A protein surface that mixes charged and nonpolar groups poses a double problem: a binder must cover the hydrocarbon while compensating the polar groups for the water they lose. The largely helical site considered here, on Stage 0 sporulation protein A from Eubacteriales, was such a surface, and the binder was a nanobody. All structures and binding outcomes below were computed, and none was measured.

Target sequence: MKNMIFDTSAEMTDIYDLLLRLGVTANYIGFFHTAFAVHLAIQEPERLLLVTKCLYPEVAGQYQTNWSCVERNIRMIAEIAWNRSRPFLEELARRPLMDRPKASEFLAILAAYLLPRQYGDT

Starting nanobody: EVQLVESGGGLVQPGGSLRLSCAASGFIFENHYMSWVRQAPGKGLEWIGKISYVGRTLYNPSLKSLVTISRDNSKNTLYLQMNSLRAEDTATYYCARSRPISGEPDYWGQGTTVTVSS

The two are predicted to dock like this:
């Protein structure tokens, strides 16, 4: 694909729009915690293996709170998305979801869906 | 089976305006980003812009002043408004379903041809 514009500066906007489509609005503090957590997970997916030791503390540092509050806020966002947009959430996951996803599972679904594809000569 | 069908192409004079439409079917339209891409005769593909689930747009900077992308999720329809058309805007215009961040198309329409000539 020639002349394709890839603009990494718009990544946060794309994450926000995904959350909005899932039925989550920016009036929840967890909206911003979730978006930033997804941003970090896209950059380094290994953060999802170490959520309490790495990912949540890093988000907590950005928002001057603690990691348990971050986890709780993201869990609330996952619940809202599950209740309002379960079919779309299952489409993003590319599988049926038997239960509401945990906070870390929710982040993994979003990050995997949003991971950019690589273009290059190969 | 995803289908994207463009319409509204044709002959237009320089300085004129044209609105292209793209009818989408076979998928949940509001769950996907959409894009417009064009190809001038003998040239490569040129990305025009993308539009998010909620109508937020990003344009190719070289075309930003000429185009407006919109969508109507209730009608499963994507639009491209083009103004102040020039001969170099002569191309086949393609509707595409695309990924959110990269804008990479995964499905394409057959295209509609726009010719800008006196």
């Amino acid at each position: 694909m020639k002349n394709m514009i890839f603009d990494t500066s718009a990544e946060m906007t794309d994450i926000y729009d995904l959350l909005l489509r899932l039925g989550v609005t920016a009036n929840y503090i967890g909206f911003f915690h979730t978006a930033f957590a997804v941003h970090l997970a896209i950059q380094e997916p290994e953060r999802l293996l170490l959520v309490t030791k790495c990912l949540y503390p890093e988000v907590a540092g950005q928002y001057q709170t603690n990691w348990s509050c971050v986890e709780r806020n993201i869990r609330m966002i996952a619940e809202i998305a599950w209740n309002r947009s379960r079919p779309f959430l299952e489409e993003l996951a590319r599988r049926p979801l038997m239960d509401r996803p945990k906070a870390s599972e929710f982040l993994a679904i979003l990050a995997a869906y949003l991971l950019p594809r690589q273009y290059g000569d190969t | 089976e995803v289908q994207l069908v463009e319409s509204g192409g044709g002959l237009v004079q320089p300085g004129g305006s044209l609105r292209l439409s793209c009818a989408a079917s076979g998928f949940i339209f509001e769950n996907h980003y959409m894009s417009w891409v064009r190809q001038a005769p003998g040239k490569g593909l040129e990305w025009i812009g993308k539009i998010s689930y909620v109508g937020r747009t990003l344009y190719n900077p070289s075309l930003k002043s000429l185009v407006t992308i919109s969508r109507d999720n209730s009608k499963n329809t994507l639009y491209l408004q083009m103004n102040s058309l020039r001969a170099e805007d002569t191309a086949t215009y393609y509707c595409a379903r695309s990924r959110p961040i990269s804008g990479e198309p995964d499905y394409w329409g057959q295209g509609t041809t726009v010719t800008v000539s006196s």

Residues were numbered sequentially along each chain, without an antibody scheme. Every edit was made to the nanobody and judged against the reference, the best design up to that point.

## Variant 1: Tyr53His

When Tyr53His was put into the binder, predicted affinity fell sharply. In the reference, this CDR2 tyrosine lay against the target's Asp17, Leu18, Arg21 and Phe88 and hydrogen-bonded to its Tyr113. The variant could not be placed reliably, perhaps because the smaller imidazole could not span the same partners.

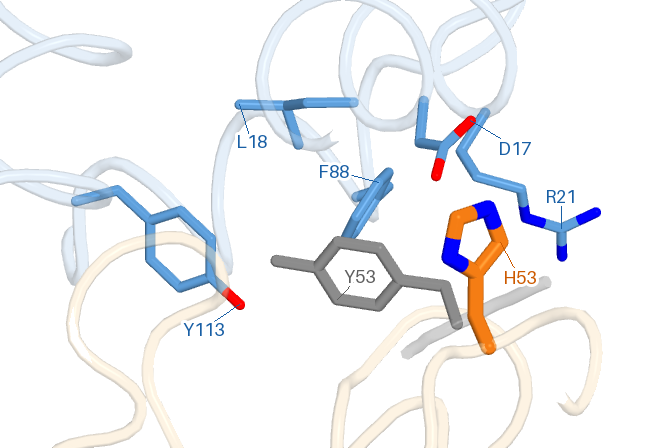
Tyr53His, with the old side chain gray, the new one orange, and target residues Asp17, Leu18, Arg21, Phe88 and Tyr113 blue. Each close-up shows one of several predicted models, with close polar atoms joined by dashes; the discussion ignores those that don't recur across predictions.

## Variant 2: Arg99Asn

Once Arg99Asn was made, the binder was predicted to grip far more loosely than the reference. Although close to the target's like-charged Arg94 and Arg117, this CDR3 arginine had rested against the latter and hydrogen-bonded to the backbone of Tyr113 and Leu115. Asparagine gave no dependable complex, suggesting that lost reach outweighed any relief from repulsion.

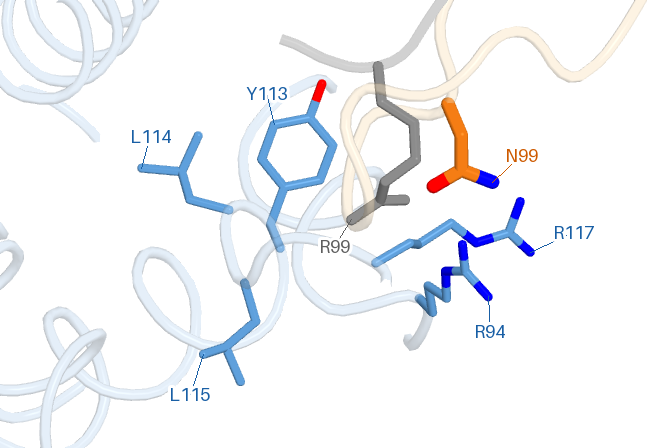
Arg99Asn laid onto the reference pose, with target residues Arg94, Tyr113, Leu115 and Arg117.

## Variant 3: Val54Arg

Bearing Val54Arg, the binder was expected to bind much less strongly. The CDR2 valine had touched the target's Asp17. Arginine could in principle pair with that carboxylate, but no convincing arrangement emerged, possibly for lack of room.

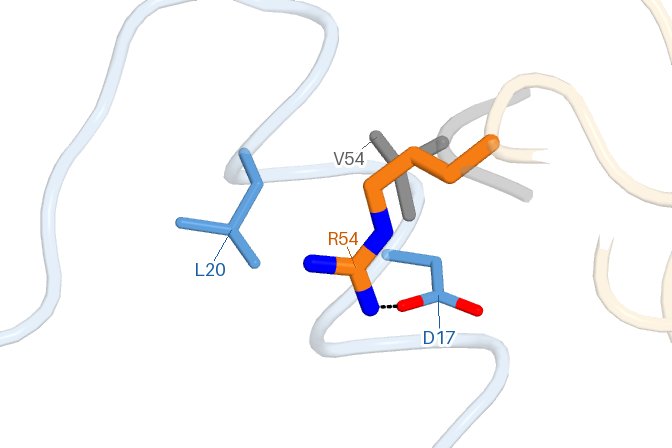
Val54Arg beside the target's Asp17 and Leu20.

## Variant 4: Asn31Asp

For Asn31Asp, the computed verdict was a severely impaired binder. In CDR1, Asn31 had hydrogen-bonded to the target's Arg21 and Glu91 while leaning on Phe88. An amide both donates and accepts hydrogen bonds, whereas a carboxylate only accepts and would repel Glu91. That difference plausibly explained why the variant found no settled position.

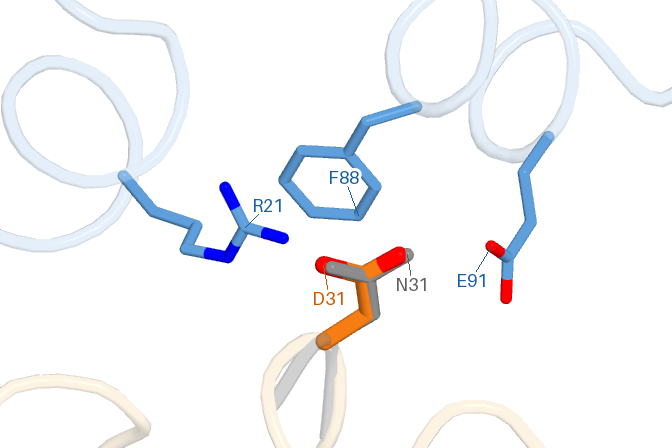
Asn31Asp superimposed on the reference pose, with target residues Arg21, Phe88 and Glu91.

## Variant 5: Pro100Trp

What Pro100Trp produced was far weaker predicted binding. The CDR3 proline had nestled against the target's Tyr113 and Leu114. With tryptophan the binding mode became uncertain, perhaps through crowding or the loss of proline's restraint on the loop.

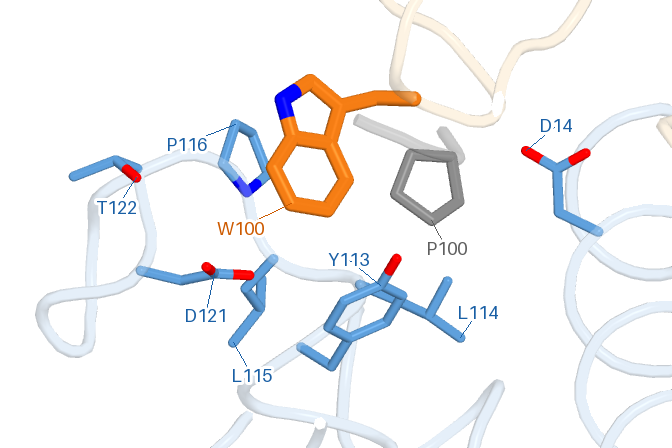
Pro100Trp with target residues including Asp14, Tyr113, Leu114 and Pro116.

## Variant 6: Tyr53Ser

When Tyr53Ser was introduced, modelled affinity dropped steeply, and no trustworthy pose remained. Serine kept a hydroxyl but was probably too short to reach the target's Tyr113 or to cover Leu18 and Phe88 as the ring had.

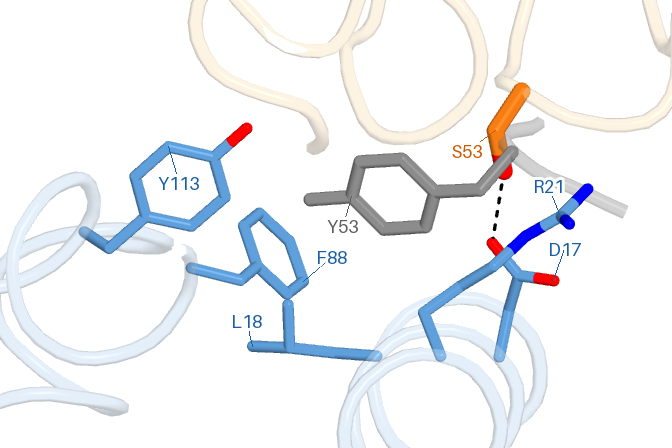
Tyr53Ser among the target's Asp17, Leu18, Arg21, Phe88 and Tyr113.

## Variant 7: Pro105Ala

Once Pro105Ala was made, the binder was predicted to grip more tightly, and this variant became the reference. The CDR3 proline had touched the target's Met4, whereas alanine had no persistent partner. Elsewhere, the binder's Pro100 gained contact with the target's Asp14, so the benefit may have come indirectly from a resettled loop.

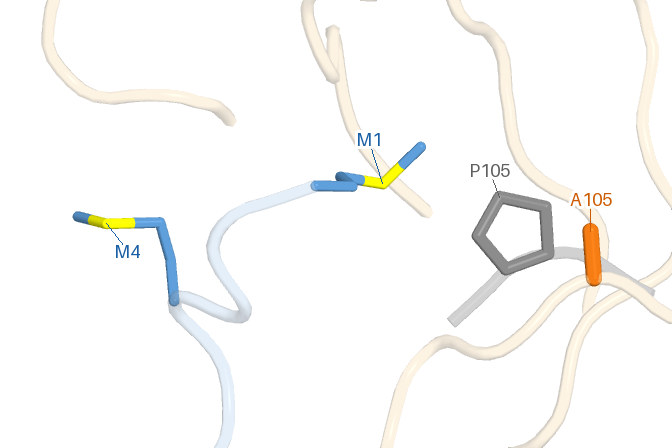
Pro105Ala with the target's Met1 and Met4.

## Variant 8: Tyr53Met

Bearing Tyr53Met, the binder bound much less strongly in the prediction. Methionine still met the target's Leu18, Arg21 and Phe88, but lost the Asp17 contact and the hydrogen bond to Tyr113. The nanobody shifted, and its Pro100 parted from the target's Asp14. Nonpolar bulk alone apparently could not replace a rigid ring tipped with a hydroxyl.

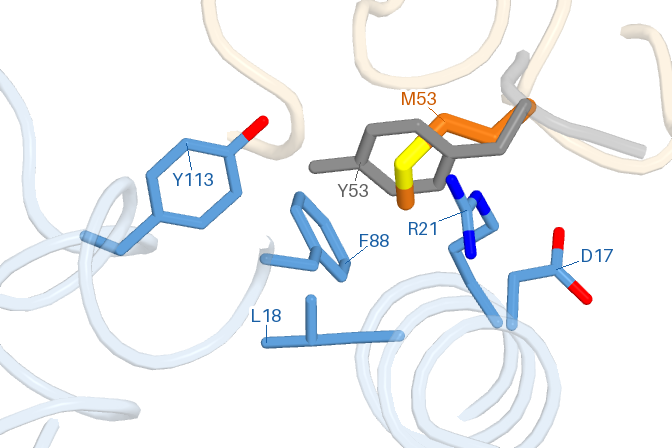
Tyr53Met with target residues Asp17, Leu18, Arg21, Phe88 and Tyr113.

## Variant 9: Ser102Val

For Ser102Val, the computed verdict was a roughly equivalent binder, and the edit was not kept. In the reference this CDR3 serine touched the target's Pro116; valine met Phe6 instead as the nanobody repositioned. The binder's Trp47 also reached Phe6, while its Ile101 exchanged the target's Glu11 for Ser9. Gains and losses seemed to cancel.

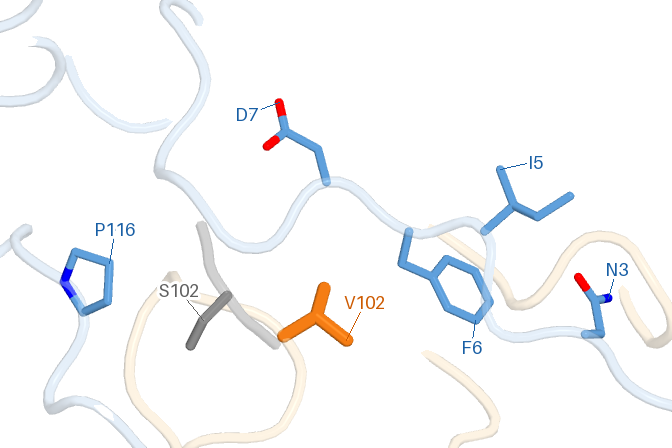
Ser102Val with target residues Asn3, Ile5, Phe6, Asp7 and Pro116.

## Variant 10: Arg56Ser

What Arg56Ser produced was much weaker modelled binding. This CDR2 arginine had lain along the target's Thr13 and Asp17, forming a salt bridge with the latter. Serine left the complex poorly defined. Because it removed both charge and bulk, this variant alone could not show which loss mattered.

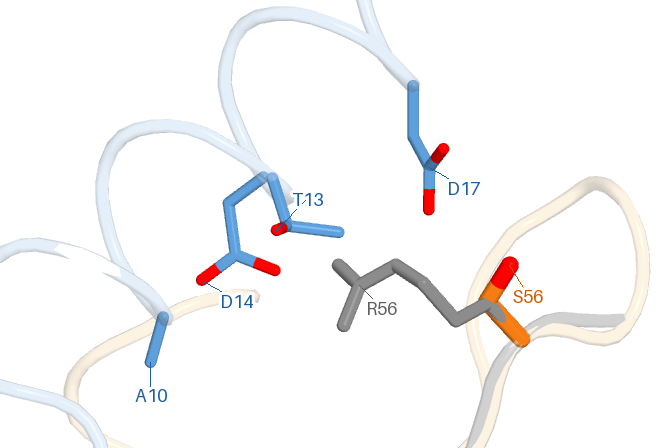
Arg56Ser overlaid on the reference pose, with target residues Ala10, Thr13, Asp14 and Asp17.

## Variant 11: Tyr53Asp

When Tyr53Asp was put into the binder, predicted affinity fell heavily, with no credible docking. Aspartate gave up the ring that had covered the target's Leu18 and Phe88, and would have brought negative charge near Asp17. Like the earlier replacements, it probably lacked tyrosine's combination of shape and hydrogen-bonding reach.

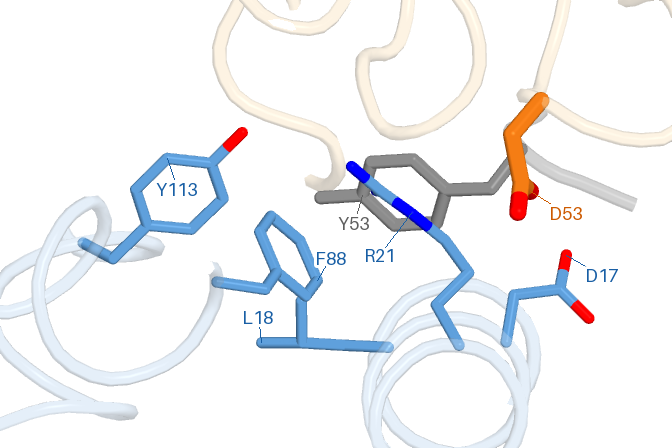
Tyr53Asp amid the target's Asp17, Leu18, Arg21, Phe88 and Tyr113.

## Variant 12: Ala105Met

Once Ala105Met was made, the binder was expected to grip more tightly, and methionine was carried forward. Neither residue made lasting contact with the target. The binder's Ile101 gained a backbone hydrogen bond to the target's Asp14, while its Arg56 lost packing against Asp17 but kept the salt bridge. An effect on CDR3 conformation was possible, but the contacts did not reveal how methionine helped.

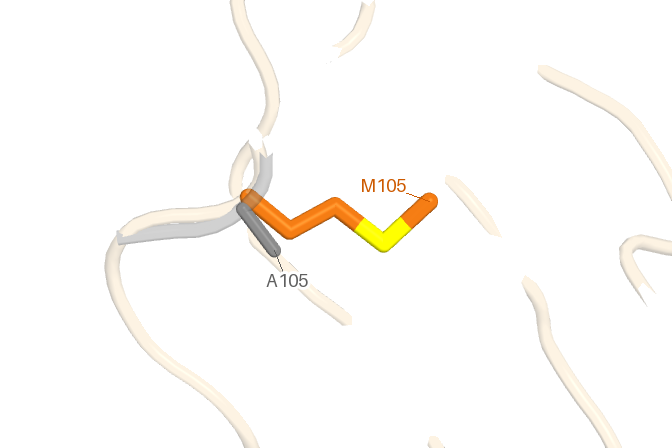
Ala105Met, with no target residue near enough to be drawn.

## Variant 13: Arg56Thr

Bearing Arg56Thr, the binder was predicted to bind more strongly, and the edit joined Met105 in the reference. Arginine had by then touched the target's Thr13 and formed salt bridges with Asp14 and Asp17. Threonine instead hydrogen-bonded to Asp17, and the binder's Val54 gained contact with the target's Leu20. Positive charge was therefore dispensable. Threonine's branched shape may have supplied a fit that serine lacked, although the two were tested with different residues at position 105.

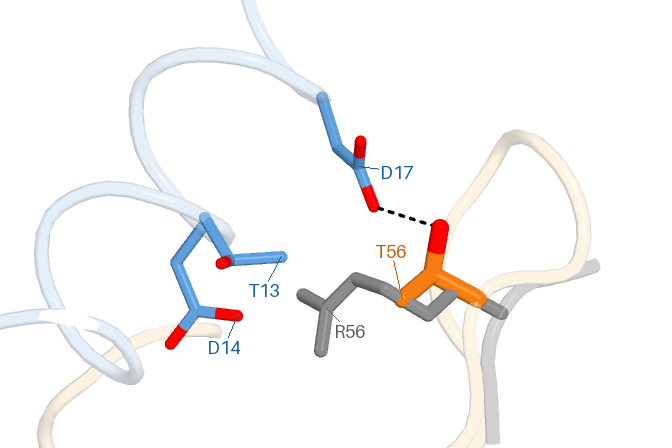
Arg56Thr beside the target's Thr13, Asp14 and Asp17.

## Variant 14: Pro100Lys

For Pro100Lys, the computed verdict was a greatly impaired binder. Proline had fitted against the target's Asp14, Tyr113 and Leu114. Despite the nearby carboxylate, lysine yielded no reliable placement. As with tryptophan, the result suggested a need for a compact, rigid residue.

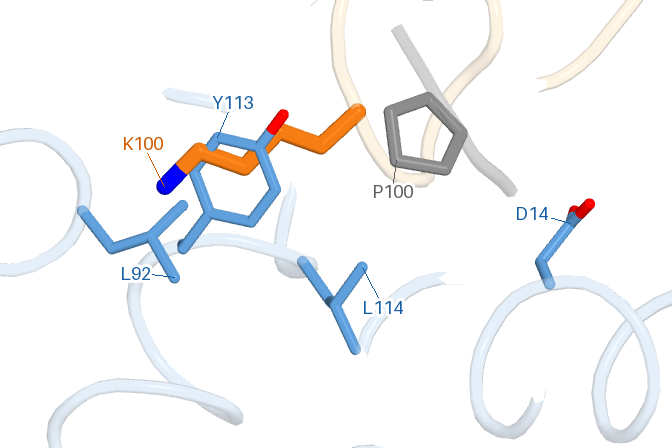
Pro100Lys laid onto the reference pose, with target residues Asp14, Leu92, Tyr113 and Leu114.

## Variant 15: Ile101Arg

What Ile101Arg produced was far weaker predicted binding. This CDR3 isoleucine had pressed against the target's Glu11, Asp14 and Leu114, with a backbone hydrogen bond to Asp14. Arginine left the binding geometry unresolved. Even between acidic residues, branched hydrocarbon appeared to fit better than a long, charged chain.

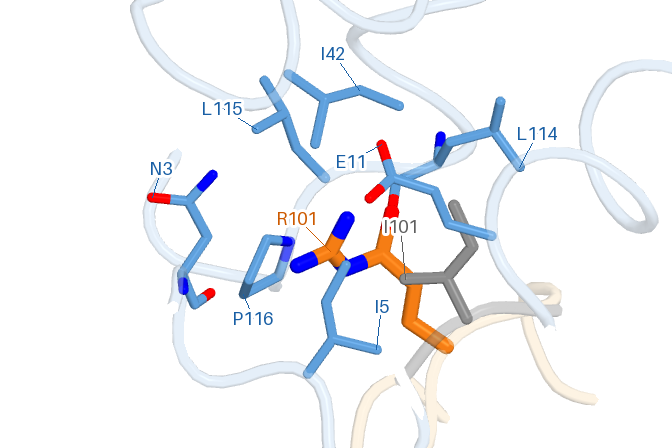
Ile101Arg with target residues including Glu11, Ile42 and Leu114.

## Variant 16: Tyr33Ser

When Tyr33Ser was introduced, computed affinity fell sharply. The CDR1 tyrosine had both rested against the target's Asp14 and hydrogen-bonded to it. Serine was probably too short to do either, and the variant could not be positioned with confidence.

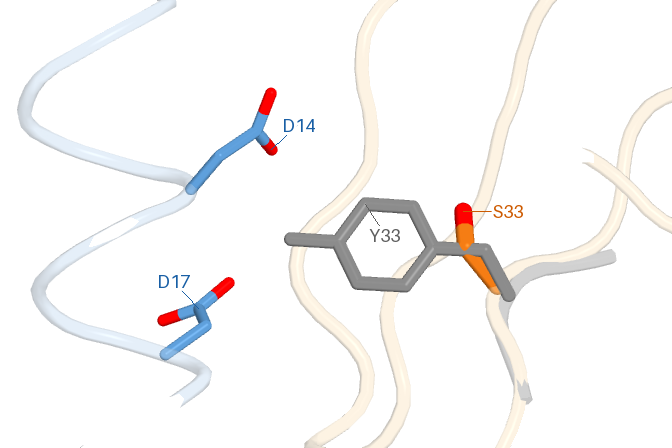
Tyr33Ser with the target's Asp14 and Asp17.

## What the site favored

The best design was variant 13, which differed from the start by Arg56Thr and Pro105Met and was predicted to bind far better.

Final nanobody: EVQLVESGGGLVQPGGSLRLSCAASGFIFENHYMSWVRQAPGKGLEWIGKISYVGTTLYNPSLKSLVTISRDNSKNTLYLQMNSLRAEDTATYYCARSRPISGEMDYWGQGTTVTVSS

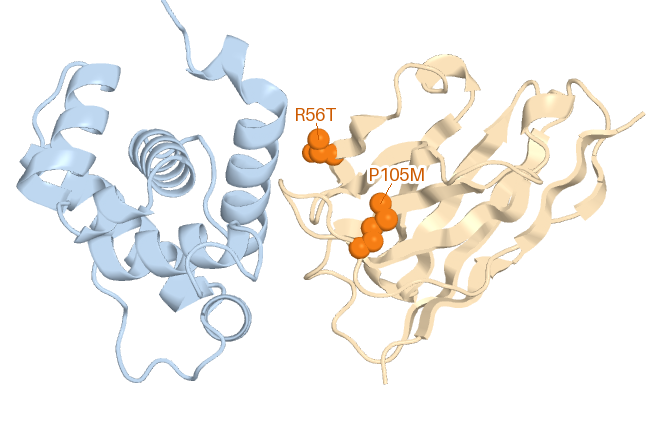
The final complex, with the target pale blue, the binder pale orange, and the side chains from Arg56Thr and Pro105Met as orange spheres.

The predictions favored a binder that surrounded the target's Asp14 and Asp17 with well-fitted polar partners: Tyr33, Lys50 and the Ile101 backbone for the former, and Ser52 and Thr56 for the latter. They favored a neutral amide at binder position 31, between the target's Arg21 and Glu91, and tyrosine at 53 to cover Leu18 and Phe88 while bonding to Tyr113. Compact nonpolar residues suited binder positions 54, 100 and 101, and a long hydrogen-bond donor at 99 reached the target backbone. At 105, methionine was preferred to alanine, and alanine to proline, without any direct contact to account for it.

The edits to avoid, by these predictions, were replacing the tyrosines at 33 and 53, shortening Arg99, making position 31 acidic, enlarging Pro100 and trimming position 56 to serine. Long cationic side chains at 54, 100 and 101 also fared badly despite neighboring target carboxylates, suggesting that shape and hydrogen-bond geometry counted for more here than added opposite charge.